Q: The target is a DUF3221 domain-containing protein from Bacillaceae.

Target sequence: MKRIITFSTIFCFSLILSSCNKEPLITEEYSIMQVYIEGQIVLETENKENIGEVIKKINTESRETTHEMSLPDPIGKIVFKNNKQNLTAYLYGSGNVTVDVYIVDTGFEF

Starting binder: DLEELGPRDRREFRAFLRREFERHRGRFTRRELRFLLLQVKFFLRRRGASPEAIARIRAEVAEAVESQ

A model of the two together, with the target as the first chain:
């Protein structure tokens, strides 16, 4: 492989990596997931594969900070549990989910 | 504008906007408007609207709010 082609490939790959600056919002593993809508539990699971897919979607879908916004009361929440901690992600209409200072366009329909 | 969306999606979008305008009584703070415009972007993008259509509709929504 010629030096120019190799350098261009590395450079393009570096540009792609620099453009992909999303850190995962949820880094722990969880064993239980509960979904609440208007105070009522509507889903509970211990299936690690299903929990992982939900977390993966939260980590990979489009997100924006909420710093310059005023959000209404959430319609529900997703509670992730393990033996060390609970993590709560709040649900808004249209499947929007907040974690920390971010809102994520997950499209979840519970 | 909304022609890019199917009839059901147009109805859902209009219903969403109506609920938000009613909840705020047609009056939004700047921070509340920013959240509304984000919800509009997410709603339309998930339903396949083009970036141009999204930008145009967001501007129309902002103008409607500011004209209150």

A: Every structure and binding outcome here is computed, with no measurements behind it.

Q: The first trial makes binder changes E12A, R31G and F35Y. E12 has no steady contact, R31 grips target H67 through S70, and F35 rests against target M69, L71, P72 and I103. True or false: the variant should outperform the starting design.

A: True, it is predicted to, and it becomes the incumbent. G31 keeps only a backbone hydrogen bond to target S70, Y35 touches target L71 and P72, and A12 stays clear. Binder L38 gains target I103, and Q39 bonds to target N96. The helix may seat better, but no single change can take the credit.

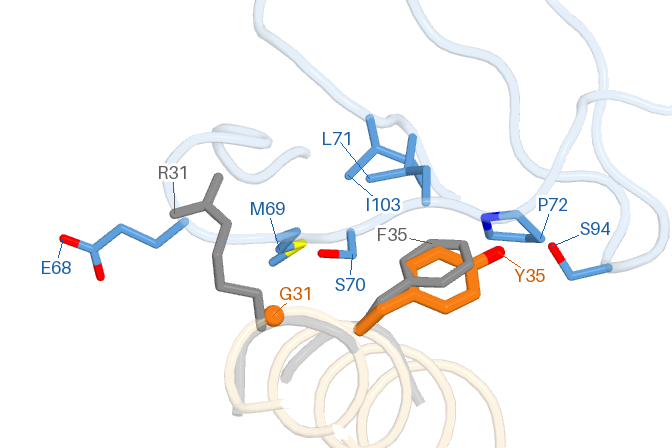
F35Y and R31G near target M69, S70, L71 and P72, with old side chains gray, new ones orange and target residues blue. Only one of the repeated predictions is pictured each time, with dashes for its possible hydrogen bonds; the discussion ignores those that don't recur across predictions.

Q: Binder F42 touches target E64, N96 and D105. Following F42W, how does binding compare with the incumbent's?

A: It is predicted to be better, and W42 is carried forward. Tryptophan keeps those partners and adds target S62, R63, I103 and V104, while binder Y35 regains target M69 and I103. The larger ring probably covers surface that phenylalanine cannot reach.

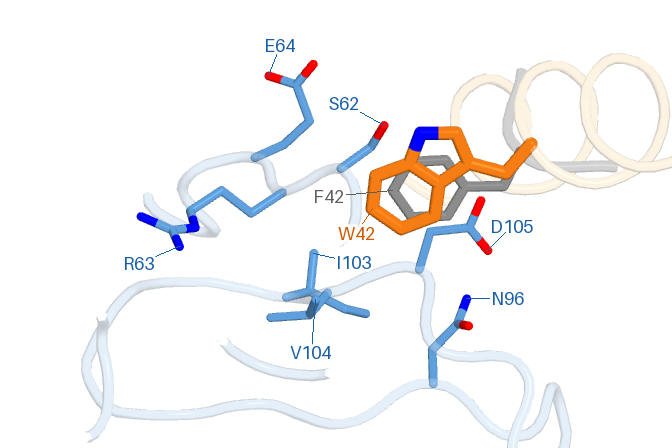
F42W among target S62, R63, E64, N96, I103, V104 and D105.

Q: Binder Y35 now lies against target M69, L71, P72 and I103. If I introduce Y35I, does binding go down?

A: Yes, predicted binding drops sharply, and no reliable bound arrangement emerges. Isoleucine is hydrophobic but short and branched, so this patch seems to need the reach of a ring.

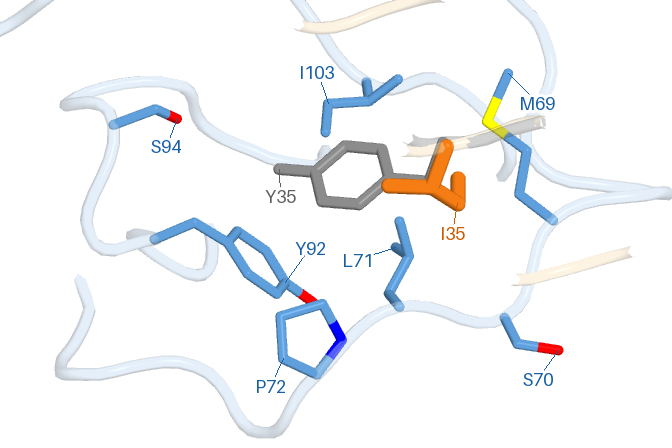
Y35I, overlaid on the earlier pose, near target M69, L71, P72 and I103.

Q: Next come R34Q, Y35E and R45I. Binder R34 pairs with target E68, Y35 covers that hydrophobic patch, and R45 bonds to target S62 and D105. True or false: this variant should beat the incumbent.

A: False, it is predicted to fall far short, with no trustworthy placement. A charge on the hydrophobic patch is a plausible cause, though two salt bridges are also removed.

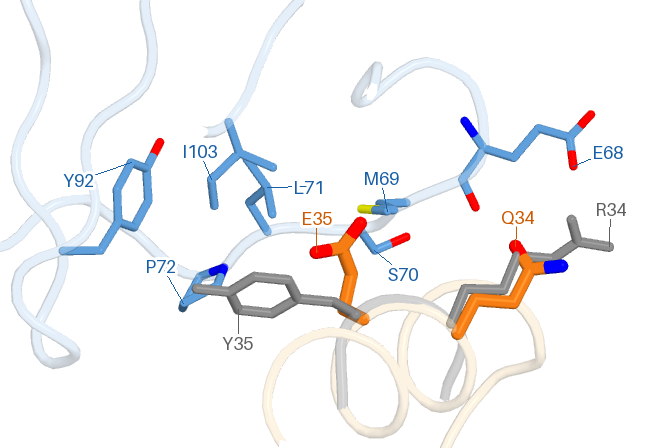
Y35E and R34Q, overlaid on the earlier pose, near target E68, M69, L71 and P72.

Q: With those same contacts at binder R34 and Y35, and K41 paired with target E64, how does R34Y with Y35F and K41R compare?

A: It is predicted to bind far worse. F35 keeps the hydrophobic contacts and R41 the salt bridge, while Y34 touches target E68 without pairing charges. The lost charge or the missing hydroxyl at 35 may matter, but the contacts hardly explain so large a fall.

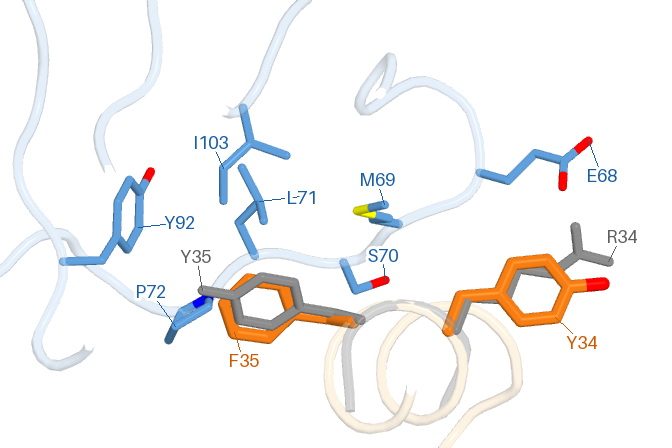
Y35F and R34Y near target E68, M69, L71 and P72.

Q: Binder W42 spans target S62 to E64, N96, and I103 to D105. Does W42N lower binding?

A: Yes, steeply, in the prediction. N42 hydrogen-bonds to target N96 and touches D105, but gives up the rest. One polar bond apparently cannot replace a broad ring surface.

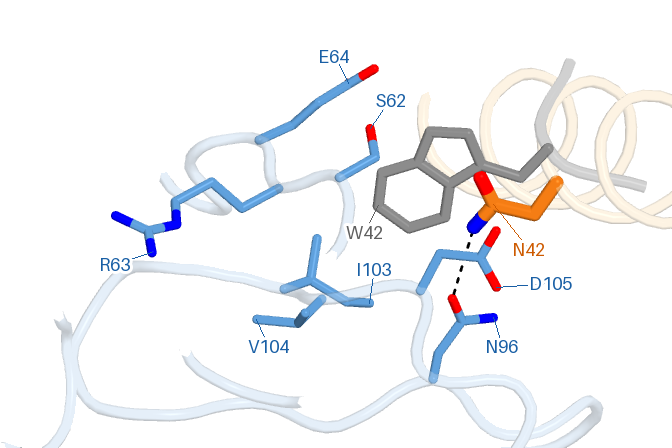
W42N among target S62, E64, N96, I103 and D105.

Q: Y35M with W42S replaces both binder rings, one on the target's M69 patch and one between its E64 and D105. True or false: the pair should outperform the incumbent.

A: False, it is expected to underperform badly. M35 touches target L71, P72, Y92 and I103 but misses M69, and S42 bonds to target N96 and D105. Losing tryptophan's packing could be enough, so methionine cannot be judged separately.

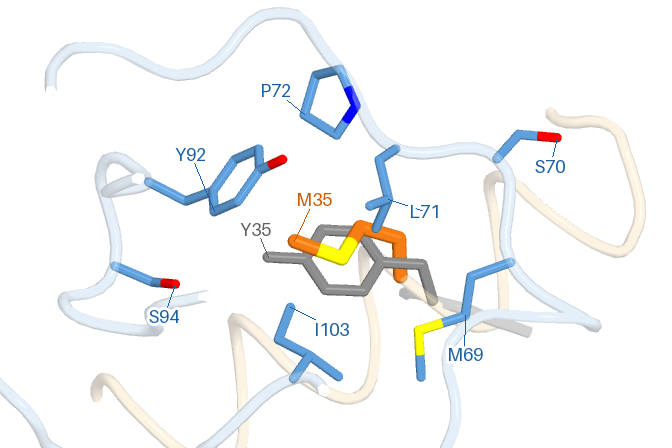
Y35M near target M69, L71, P72, Y92 and I103.

Q: Binder E32 only grazes target S70. Where does E32S leave binding?

A: About level in the prediction, so the incumbent stays. Serine grazes the same residue, suggesting that this peripheral position contributes little.

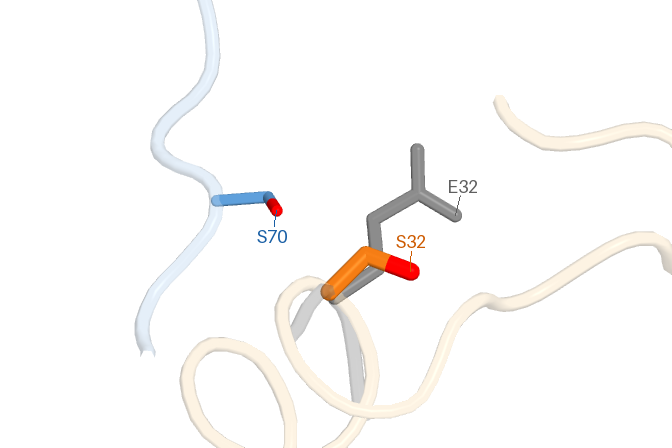
E32S beside target S70.

Q: Binder Q39 just brushes target S94. If I introduce Q39N, does binding go down?

A: Yes, it is predicted to drop. The shorter amide forms a hydrogen bond to target N96, so the contacts leave the loss unexplained. An added bond is not automatically a gain.

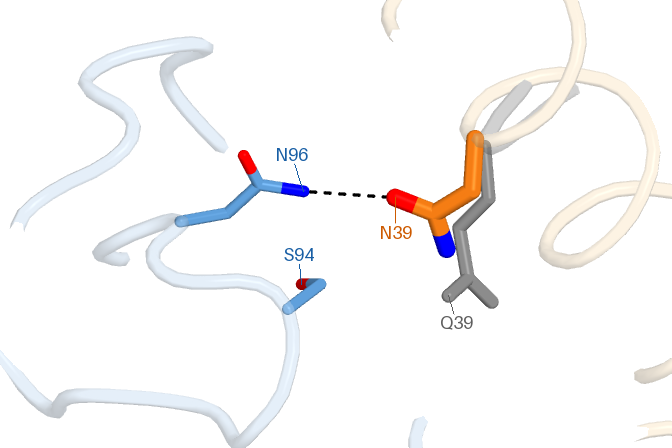
Q39N near target S94 and N96.

Q: Binder R45 and R46 both form salt bridges with target D105, and R45 also bonds to target S62. True or false: R45K with R46I should beat the incumbent.

A: False, predicted binding is far worse, and the binder finds no convincing position. Isoleucine cannot pair with aspartate, and lysine may be a poor stand-in for the arginines.

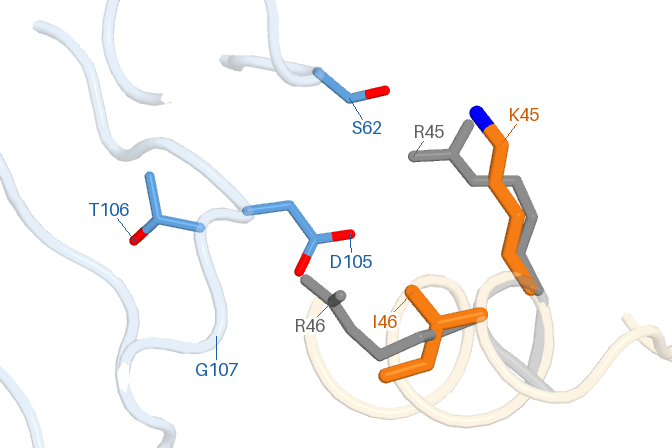
R45K and R46I, overlaid on the earlier pose, near target S62 and D105.

Q: Binder R34 pairs with target E68, L38 touches target E64 and M69, and R46 pairs with target D105. Following R34Q, L38Q and R46N, how does the binder compare?

A: It is predicted to bind worse. Q34 touches target E68 and M69, Q38 keeps leucine's partners, and N46 hydrogen-bonds to target D105. Neutral amides preserve contact but sacrifice two salt bridges and a hydrophobic side chain, any of which could be costly.

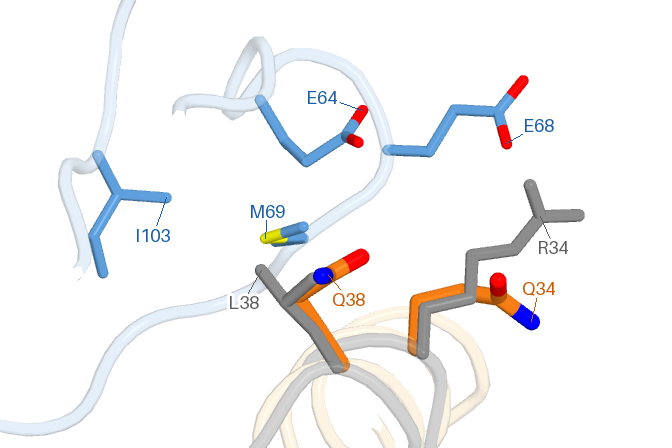
L38Q and R34Q near target E64, E68 and M69.

Q: Does R45Q alone, removing the binder arginine that bonds to target S62 and D105, lower binding?

A: No, predicted binding holds steady, and the incumbent stays. Q45 has no lasting contact, while binder Q39 gains a bond to target N96. R45 looks dispensable, perhaps because R46 still pairs with target D105.

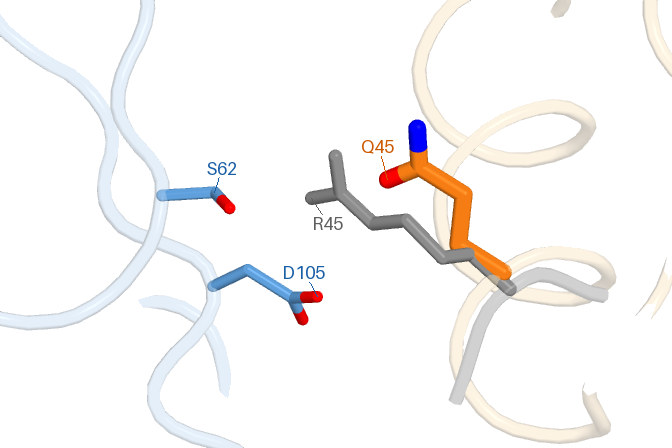
R45Q near target S62 and D105.

Q: Binder G31 bonds backbone to backbone with target S70, and R34 pairs with target E68. True or false: G31A with R34W should outperform the incumbent.

A: False, it is predicted to do much worse, without a dependable bound structure. Tryptophan removes a charge and may crowd the target loop. Alanine's part is unclear, since even arginine at 31 allows that backbone bond in the starting design.

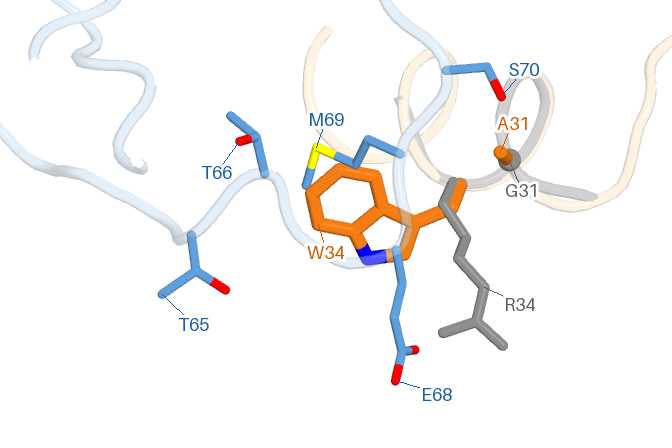
R34W and G31A, overlaid on the earlier pose, near target E68, M69 and S70.

Q: Binder R23 skims target P72, and L38 sits against target E64 and M69. How does R23V with L38N compare?

A: Far worse, by prediction. V23 has no steady contact, and N38 touches only target M69. A small polar residue probably fits poorly between the binder's two rings, although valine could also disturb the first helix.

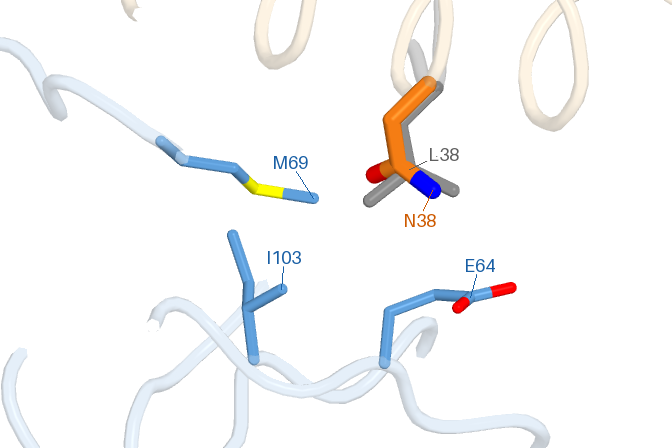
L38N near target E64, M69 and I103.

Q: Binder R25 lies in a loop without steady target contact, and L38 still touches target E64 and M69. If I introduce R25N and L38I, does binding go down?

A: No, it is predicted to rise, making this the incumbent. N25 stays clear and I38 touches target E64. Binder R34 trades its salt bridge for backbone bonds to target T65 and H67 and contact with M69, while R45 loses its bridge to target D105. Isoleucine may let the helix settle differently, but the loop change could contribute too.

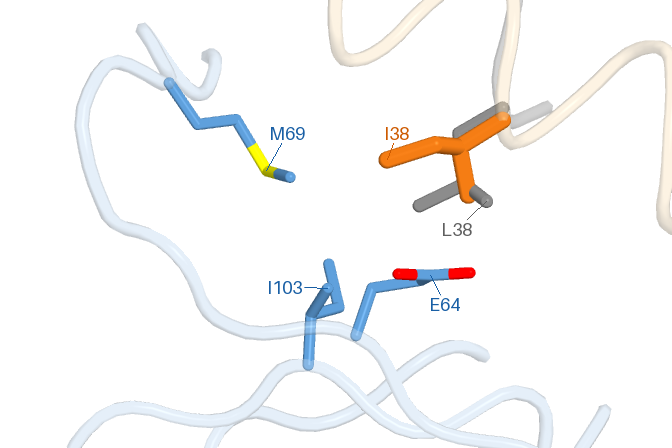
L38I near target E64, M69 and I103.

Q: Binder Y35 now also hydrogen-bonds to target S94 and N96, K41 pairs with target E64, and W42 keeps its broad footprint. True or false: Y35F, K41R and W42R together should beat the incumbent.

A: False, they are predicted to do far worse, with no credible docking. Phenylalanine lacks the bonding hydroxyl, and arginine probably cannot reproduce tryptophan's packing.

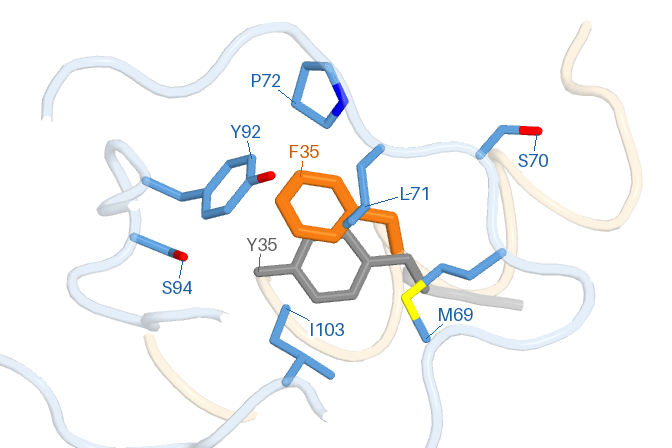
Y35F near target M69, L71, P72, S94 and I103.

Q: Binder G31 bonds to target S70, I38 touches target E64, and R45 bonds to target S62. Following G31Y, I38R and R45Y, how does binding compare?

A: It is predicted to be much weaker, and the complex is too uncertain to read. Added bulk at 31 or a charge at 38 may disrupt the fit, but the causes cannot be separated.

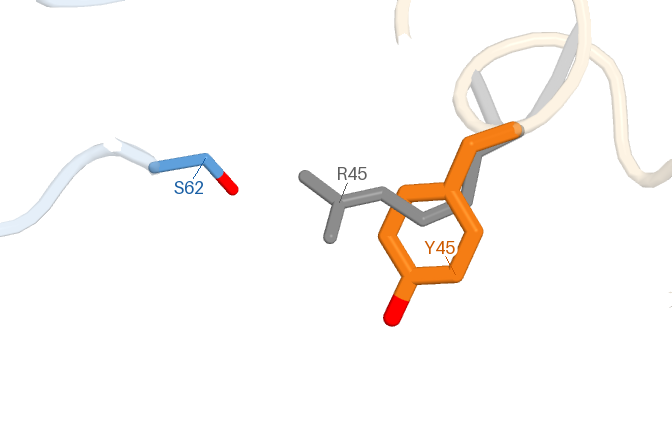
R45Y, overlaid on the earlier pose, near target S62.

Q: Take G31R, Y35F and W42R, where binder G31 holds target S70, Y35 covers the hydrophobic patch and bonds to target S94 and N96, and W42 spreads between target E64 and D105. Does binding go down?

A: Yes, heavily in the prediction, again without a reliable placement. R31 and F35 coexist in the starting design, which casts suspicion on W42R without isolating it.

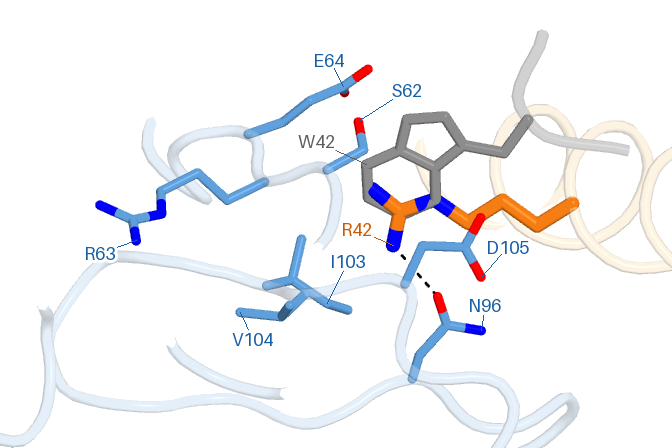
W42R among target S62, E64, N96, I103 and D105.

Q: Which design comes out best?

A: The one carrying E12A, R25N, R31G, F35Y, L38I and F42W. It is predicted to bind far better than the start, with a confidently modelled interface.

Final binder: DLEELGPRDRRAFRAFLRREFERHNGRFTRGELRYLLIQVKWFLRRRGASPEAIARIRAEVAEAVESQ

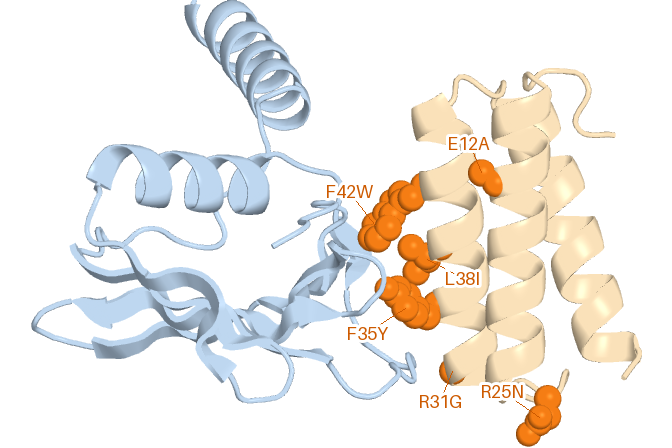
The final complex, with the target pale blue, the binder pale orange and side chains that differ from the start as orange spheres.

Q: What does this target want from a binder?

A: The predictions favor two large rings on the binder's second helix. Tryptophan at 42 has the clearest support, covering target S62 to E64, N96 and I103 to D105. Tyrosine at 35 lies on target M69, L71, P72 and I103 while bonding to S94 and N96. Between them, the favored designs have leucine or isoleucine at 38.

Around that core, they keep glycine at 31 against target S70, arginine at 34 along the target's T65 to M69 stretch, lysine at 41 for target E64, and arginine at 46 for target D105, though none is tested alone. Serine at 32 and glutamine at 45 appear tolerated.

The predictions argue against shrinking either ring or shortening Q39 to asparagine. Less certainly, from combined changes, they disfavor charge at 35 or 42, polar residues at 38, aromatics at 34 and losing the charge at 46.